# Mutating a minibinder against a DUF86 domain-containing protein

The starting design was a 92-residue minibinder that lay against a DUF86 domain-containing protein through its second and third helices. No binding was measured for this work; every structure and effect was predicted.

Target sequence: MTRDPVACLGDMLDYARDVQTFVAGMDFESFAKDRKTQYAVLRALEVIGEAAKRVPLETQERFPSTPWRQIIGMRNVIAHDYLGIRL

Starting design: MKDEITEEELKELVKNAGSSDADEVQDAFDKAQRIARDLMDGYENSDDDKKERKKAKLLEAFIKLLWLMVPQLESQKFLLEEEEEEEEEEEE

Predicted complex (target, then binder):
């Protein structure tokens, strides 16, 4: 069942803002050593991609400047190409 | 070259993702996905420290791309909320 598009976009924004909070004030070297923060970011990115997948295609077609396929594909890249990170 | 993500590649990704041109934004996300694939292709041949740095760079690239997309998503959500309010008013 397709969810309400406003709720789906809200989920994407909430988790995108969480990512900003998770990495706030960190430089790359600190982030690269912080597996806990990396896992939190990884999880948030997965949720963002899943929420984008639930946005109705009708709604996605209204906003063609947003790269919906690529945002959804980000989750697939993470799930398939990052098995080592999660383990 | 193909096995390493440089600071220039990350900066270029962020610059292109901030473009108002939809093709450039989509190209930036496609590049991020390609970078992810290239990192995993080199994963077996890297020592543990190099593998961990490559994973962190990929996450950083996705983080930066998402930061640049937030304003577009906020505008879209606001528009859809206005349409839902109009529909509720018409039904009443």
């Amino acid at each position: 069942m397709t969810r309400d598009p406003v709720a789906c976009l809200g989920d994407m924004l909430d988790y995108a803002r969480d990512v900003q909070t998770f990495v706030a004030g960190m430089d790359f070297e600190s982030f690269a050593k912080d597996r806990k923060t990396q896992y939190a970011v990884l999880r948030a990115l997965e949720v963002i991609g899943e929420a984008a997948k639930r946005v109705p295609l009708e709604t996605q077609e209204r906003f063609p400047s947003t790269p919906w396929r690529q945002i959804i594909g980000m989750r697939n890249v993470i799930a398939h190409d990052y098995l080592g990170i999660r383990l | 070259m193909k096995d390493e993500i440089t600071e220039e590649e990350l900066k270029e990704l962020v610059k292109n993702a901030g473009s108002s041109d939809a093709d450039e934004v989509q190209d930036a996300f496609d590049k991020a996905q390609r970078i992810a694939r290239d990192l995993m292709d080199g994963y077996e041949n890297s020592d543990d420290d190099k593998k961990e740095r490559k994973k962190a760079k990929l996450l950083e690239a996705f983080i930066k791309l998402l930061w640049l997309m937030v304003p577009q998503l906020e505008s879209q959500k606001f528009l859809l909320e206005e349409e839902e309010e109009e529909e509720e008013e018409e039904e009443e």

Binder helix 3 ran from target Y82 at one end, across a hydrophobic face, to target F63 and R62 at the other. Helix 2 lay alongside it, reaching from the target's S65–P67 loop to target D81. Each round mutated the baseline, meaning the best design up to that point.

## Helix 2 and the surface around target D81 and Y82

Round 1 combined A22L, M40R and E86G, and the model expected binding to rise. On helix 2, M40 had simply rested against target D81, whereas R40 added a salt bridge to it and a hydrogen bond to target H80. L22 kept the contact with target S65, and position 86 stayed free of the target. The new charge pair was the likeliest benefit, though it was not isolated. All three mutations were carried forward.

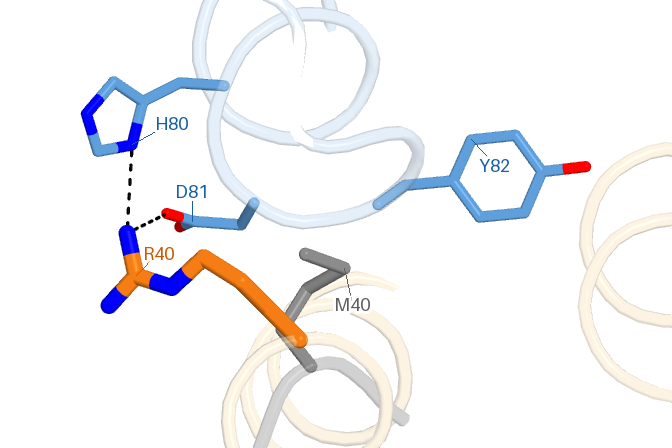
M40R beside target H80, D81 and Y82, with the old side chain gray, the new one orange and target residues blue. Each close-up shows one of several predicted models, with close polar atoms joined by dashes; the description keeps to bonds found in a majority of the models.

Round 2 modeled E52K, K55Q and A56T, early in helix 3, and they appeared to impair binding. Q55 still touched target Y82 but lacked the backbone hydrogen bond that K55 had made, a plausible cost. T56 met target F28, F31 and A32 as alanine had, and neither residue at 52 held a steady contact in this comparison. The baseline stood.

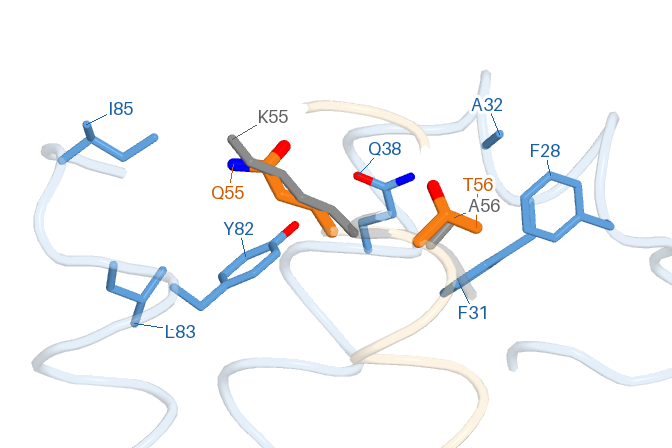
A56T and K55Q near target F28, F31, A32 and Y82.

## Helix 3 along the hydrophobic face

Scoring R40S and L66K in round 3 suggested far poorer predicted binding. The binder could no longer be placed reliably, leaving only the old contacts as clues. L66 had sat against target L45, I48 and M74, where a lysine would probably bury an unpaired charge. Serine at 40 also gave up the salt bridge to target D81. Neither was kept.

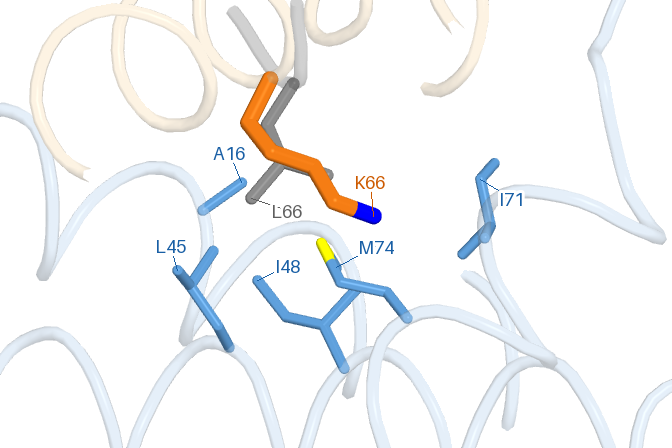
L66K with target A16, L45, I48, I71 and M74.

For W67D, L73P and Q76M in round 4, the model expected binding to fall sharply, and it found no dependable arrangement of the complex. W67 had touched target R17 and Q20, L73 had covered target M12 and L13, and Q76 had hydrogen-bonded to target T66. Proline, which cannot donate a backbone hydrogen bond, may also have disrupted helix 3. The set was dropped.

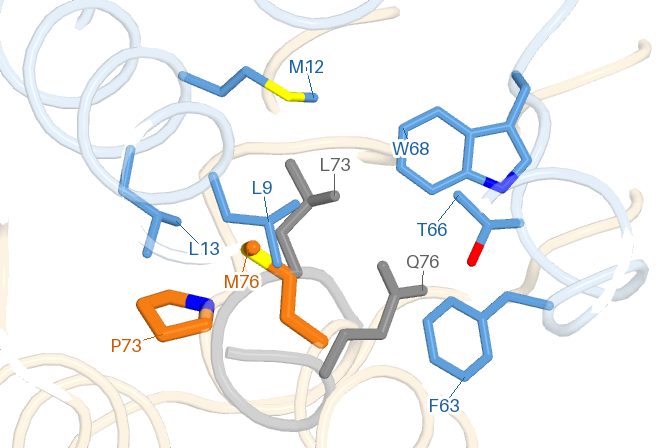
Q76M and L73P with target M12, L13, F63 and T66.

Modeled in round 5 were I63M and L73G, which appeared to impair binding severely and were discarded. The binder's placement was again uncertain. Branched I63 had fitted against target V19, F31 and V41, which a longer, more flexible methionine might match less well. Glycine at 73 removed the side chain covering target M12 and L13 and probably loosened the helix.

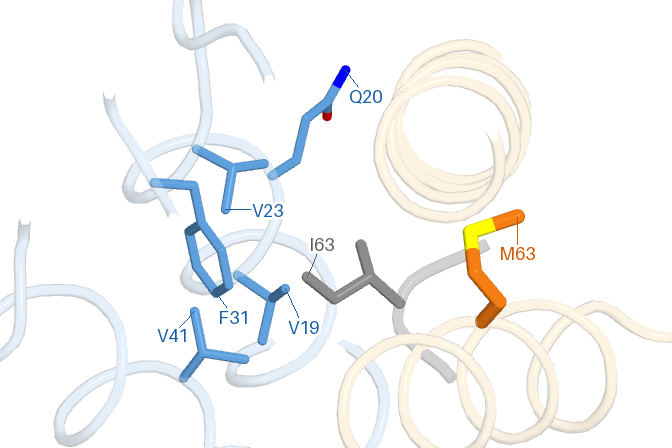
I63M with target V19, V23, F31 and V41.

## The rim near target R62, D4 and V77

Scoring L58A, L79M and E83K, all on helix 3, suggested poorer predicted binding in round 6. A58 touched target Y82, and M79 stayed against target F63. The clearest change was at 83, where a salt bridge with target R62 gave way to two neighboring positive charges, which presumably repelled each other. The baseline was retained.

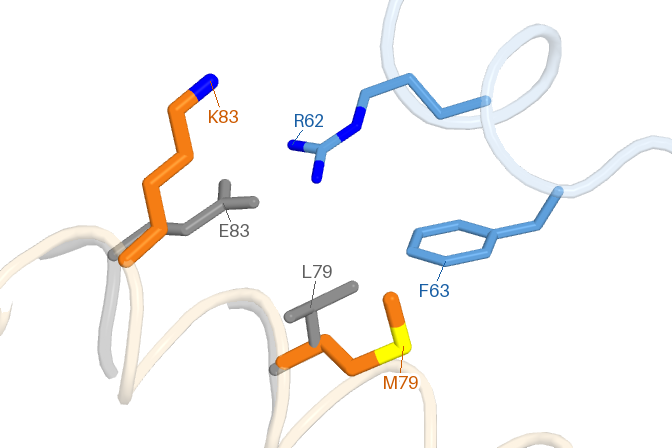
L79M and E83K beside target R62 and F63.

For Q33G and E84D in round 7, the model expected binding to hold. Glycine on helix 2 gave up most of Q33's contact with target V77, while the shorter D84 on helix 3 escaped the like charge of target D4. The effects may have canceled, or both may have been small. Neither mutation was adopted.

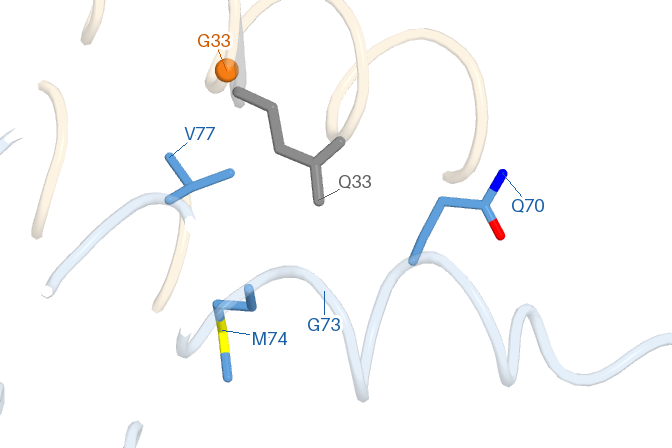
Q33G near target Q70, G73, M74 and V77.

## Around target Q70 and the neighboring loop

Round 8 modeled D30S and L65M, and the pair appeared to enhance binding greatly. On helix 3, L65 had made no lasting contact, but M65 reached target Q70, I71 and M74. Its longer, unbranched side chain probably filled space that leucine could not. On helix 2, S30 lost D30's hydrogen bond to target Q70, while binder Q26 gained one. Both mutations entered the baseline, their shares of the gain unresolved.

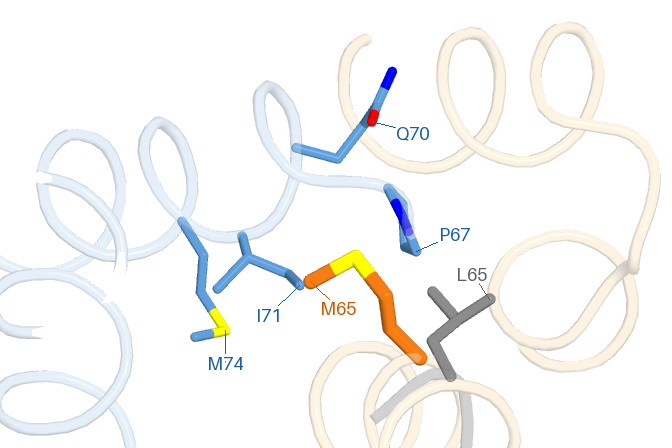
L65M with target P67, Q70, I71 and M74.

Scoring D48E, M65L and Q76L in round 9 suggested much poorer predicted binding, and none was kept. Restoring leucine at 65 removed that position's contacts with target Q70, I71 and M74, consistent with a useful role for methionine. However, L76 also traded the hydrogen bond to target T66 for contacts with target L9 and W68, so the blame could be shared. Position 48 lost only a glancing touch on target L87.

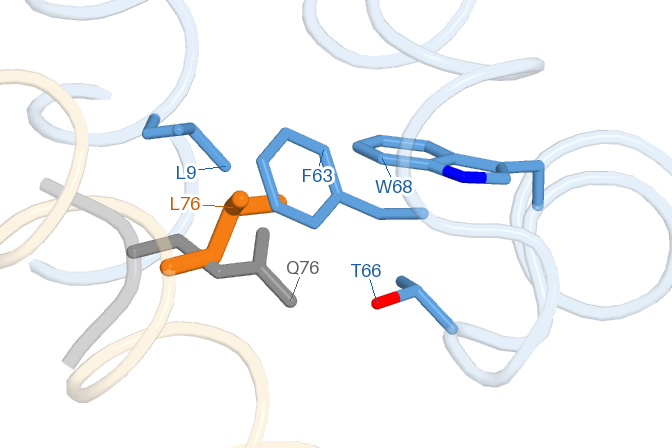
Q76L among target L9, F63, T66 and W68.

For Q26M, L58M and E83G in round 10, the model expected binding to fall steeply. M26 lay against target Q70 without glutamine's hydrogen bond, and G83 could not form the salt bridge to target R62. M58 stayed on target Y82, so the lost polar pairings seemed the likelier cause. The set was rejected.

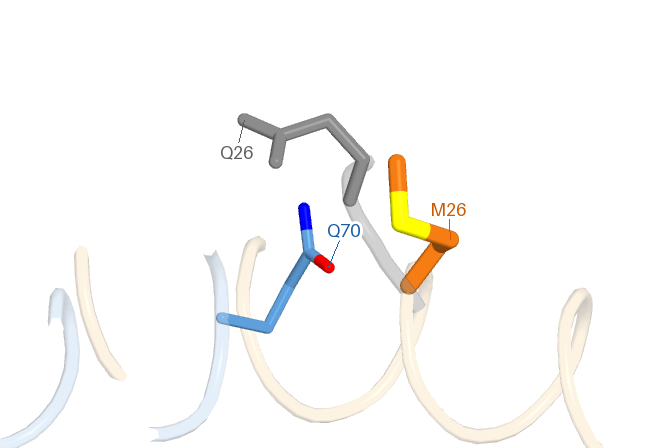
Q26M beside target Q70.

## Helix 3 from target Y82 to L9

Modeled in round 11 were K55Q and L66I, which appeared to impair binding greatly and were dropped. Q55 lost the backbone hydrogen bond to target Y82 and the contact with target I85. I66 kept target A16 and I48 and gained target M74, but no longer reached target V19 and L45. Branching nearer the backbone may have spoiled the fit despite the identical size.

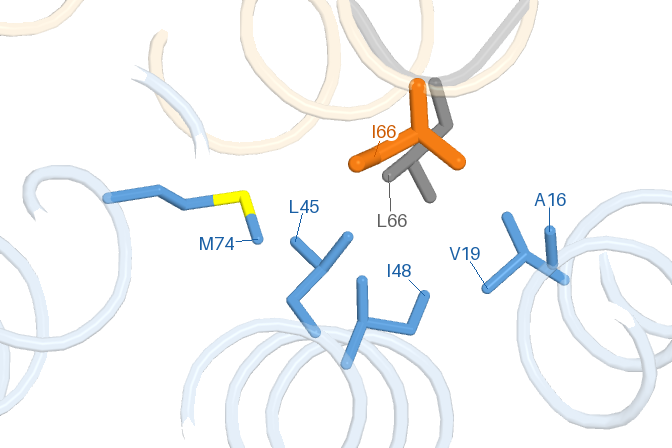
L66I among target A16, V19, L45, I48 and M74.

Scoring K55H and E60K in round 12 suggested far poorer predicted binding. Histidine, like glutamine, touched target Y82 without the hydrogen bond or the reach to target I85. Lysine's long chain may have helped seat this end of the helix. K60 settled against target F28, which E60 had only grazed. The baseline stood.

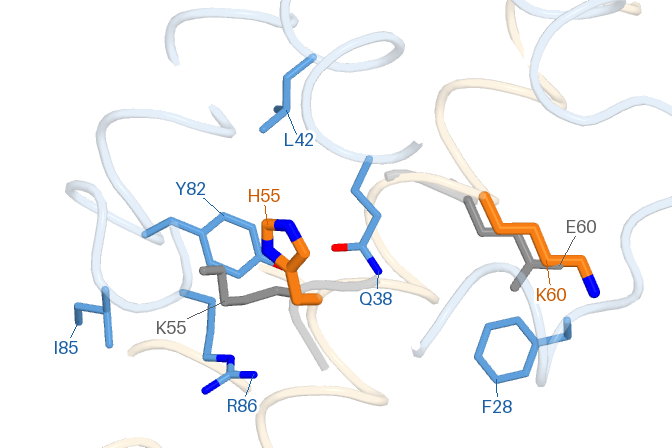
K55H and E60K near target F28, Y82 and I85.

For W67D and K77I in round 13, the model expected binding to fall, and neither was retained. D67 formed a hydrogen bond to target Q20, which tryptophan had only brushed in this baseline. I77 kept target L9 and L13 but lost target V6 and G10. Lysine's long hydrocarbon stem may have covered this surface better than compact isoleucine.

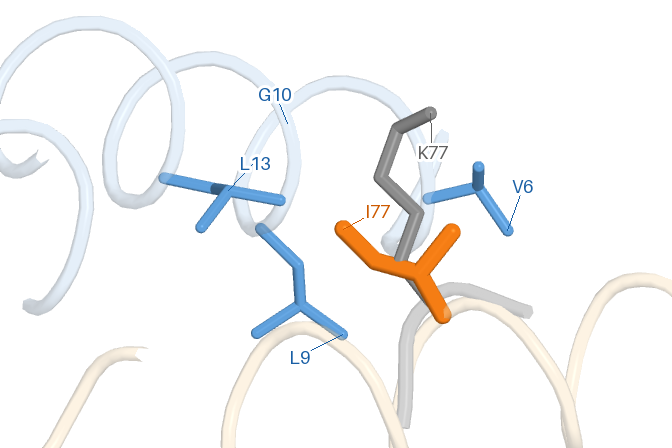
K77I with target V6, L9, G10 and L13.

Round 14 modeled L58M, K64S and Q76M, which appeared to impair binding. M58 slipped off target Y82, binder K55 lost its hydrogen bond there, and position 64 remained out of contact. M76 added contacts with target L9 and W68 but gave up the hydrogen bond to target T66. The extra nonpolar contact apparently did not repay these losses, and the set was discarded.

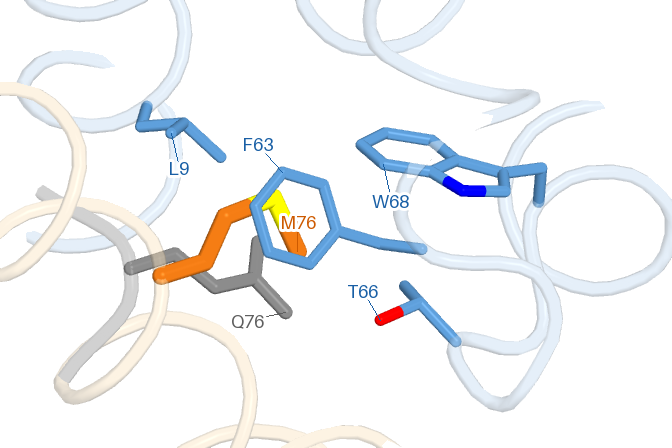
Q76M among target L9, F63, T66 and W68.

## The pockets near target F31 and M74

Scoring K55I, A56Y and Q72L, all on helix 3, suggested much poorer predicted binding in round 15. Y56 gained a hydrogen bond to target Q38, but I55 lost the one to target Y82, and L72 lost those to target T66 and the backbone of target S65. These losses, perhaps with strain from tyrosine's bulk, could explain the decline. None was carried forward.

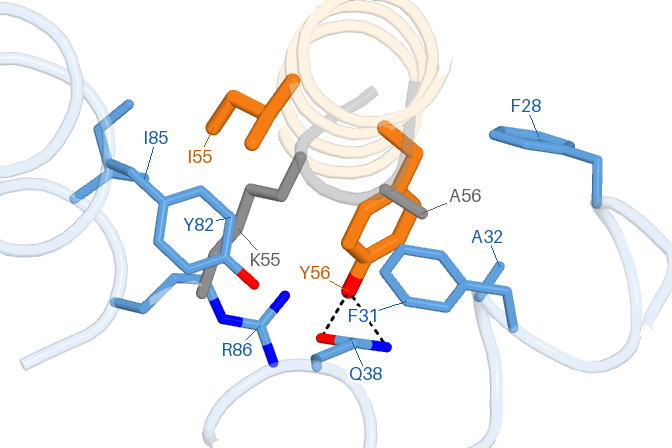
A56Y and K55I near target F28, F31, Q38 and Y82.

For Q33T, F62Q and E83R in round 16, the model expected binding to fall sharply. The F62 ring had spanned target L45, M74, V77 and I78, of which the smaller, polar glutamine reached only M74 and I78. R83 put a positive charge beside target R62, and T33 lost contact with target V77. Poorer packing and repulsion probably both contributed, and the baseline stayed.

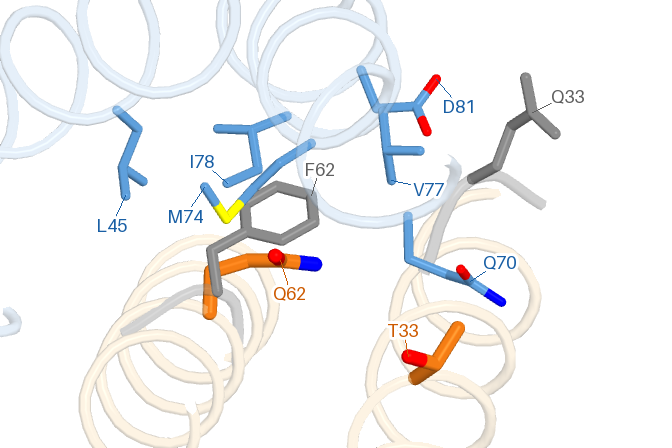
F62Q and Q33T with target L45, M74, V77 and I78.

Modeled in round 17 were R53Q, I63T and E74D on helix 3, and they appeared to impair binding severely. T63 kept target V19 but lost target F31 and V41, probably leaving the hydrophobic pocket underfilled. Q53 lost the salt bridge to target E29, whereas D74 preserved the one to target R17. All three were set aside.

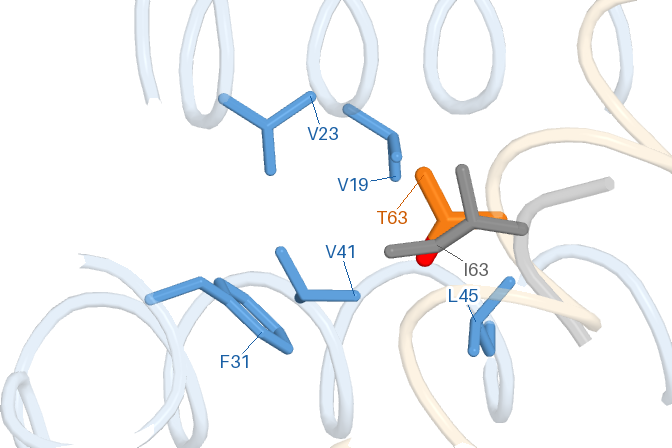
I63T with target V19, F31 and V41.

## Target Q70 and T66

Scoring Q26M and Q76M in round 18 suggested far poorer predicted binding, and neither was kept. Each methionine still touched its old partner, target Q70 for position 26 and target T66 for position 76, but without a hydrogen bond. Helix 2 also shifted, losing contacts with target S65 and V77 while gaining others. Since methionine resembles glutamine in size, the missing amide groups were the likely cause.

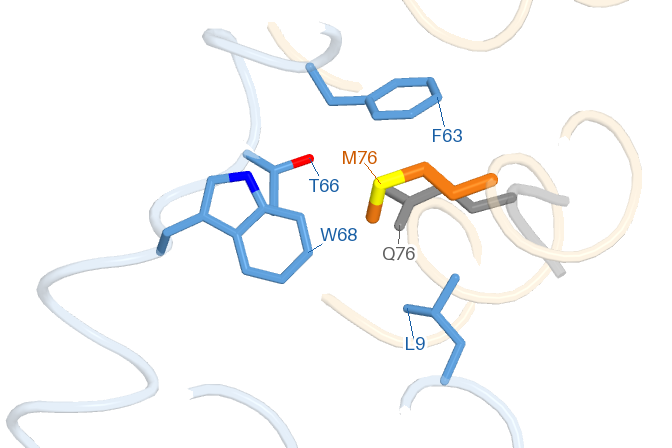
Q76M beside target L9, F63, T66 and W68.

## The whole interface

The best design came from round 8 and carried A22L, D30S, M40R, L65M and E86G. It was predicted to bind far better than the start, with a confidently modeled interface.

Final design: MKDEITEEELKELVKNAGSSDLDEVQDAFSKAQRIARDLRDGYENSDDDKKERKKAKLLEAFIKMLWLMVPQLESQKFLLEEEEEGEEEEEE

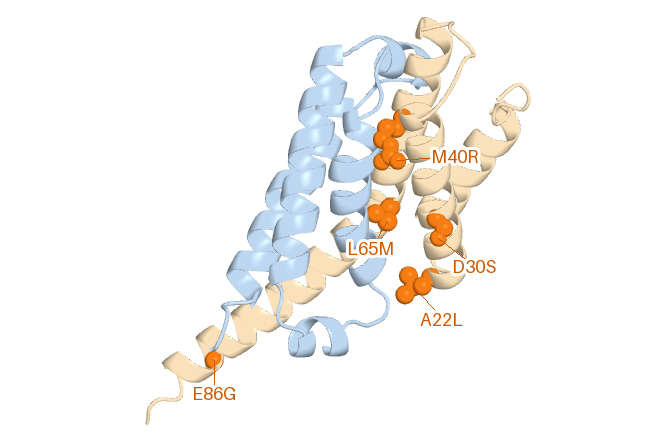
The final complex, with the target pale blue, the binder pale orange and the side chains that differ from the start as orange spheres.

The predictions favored a closely fitted hydrophobic stripe on binder helix 3, made of L59, F62, I63, L66 and L73, with a long, flexible M65 reaching target I71 and M74. Around it they favored complementary charges: binder R40, R53 and E83 opposite target D81, E29 and R62, respectively. They also favored glutamines that hydrogen-bonded, Q26 to target Q70 and both Q72 and Q76 to target T66, along with long lysines at binder positions 55 and 77.

Because mutations always came in groups, each single-position preference remained an inference. Taken together, the predictions argued against charged, polar or differently shaped residues in the hydrophobic stripe, proline or glycine at binder position 73, a positive charge facing target R62, and trading hydrogen bonds at the rim for extra nonpolar contact.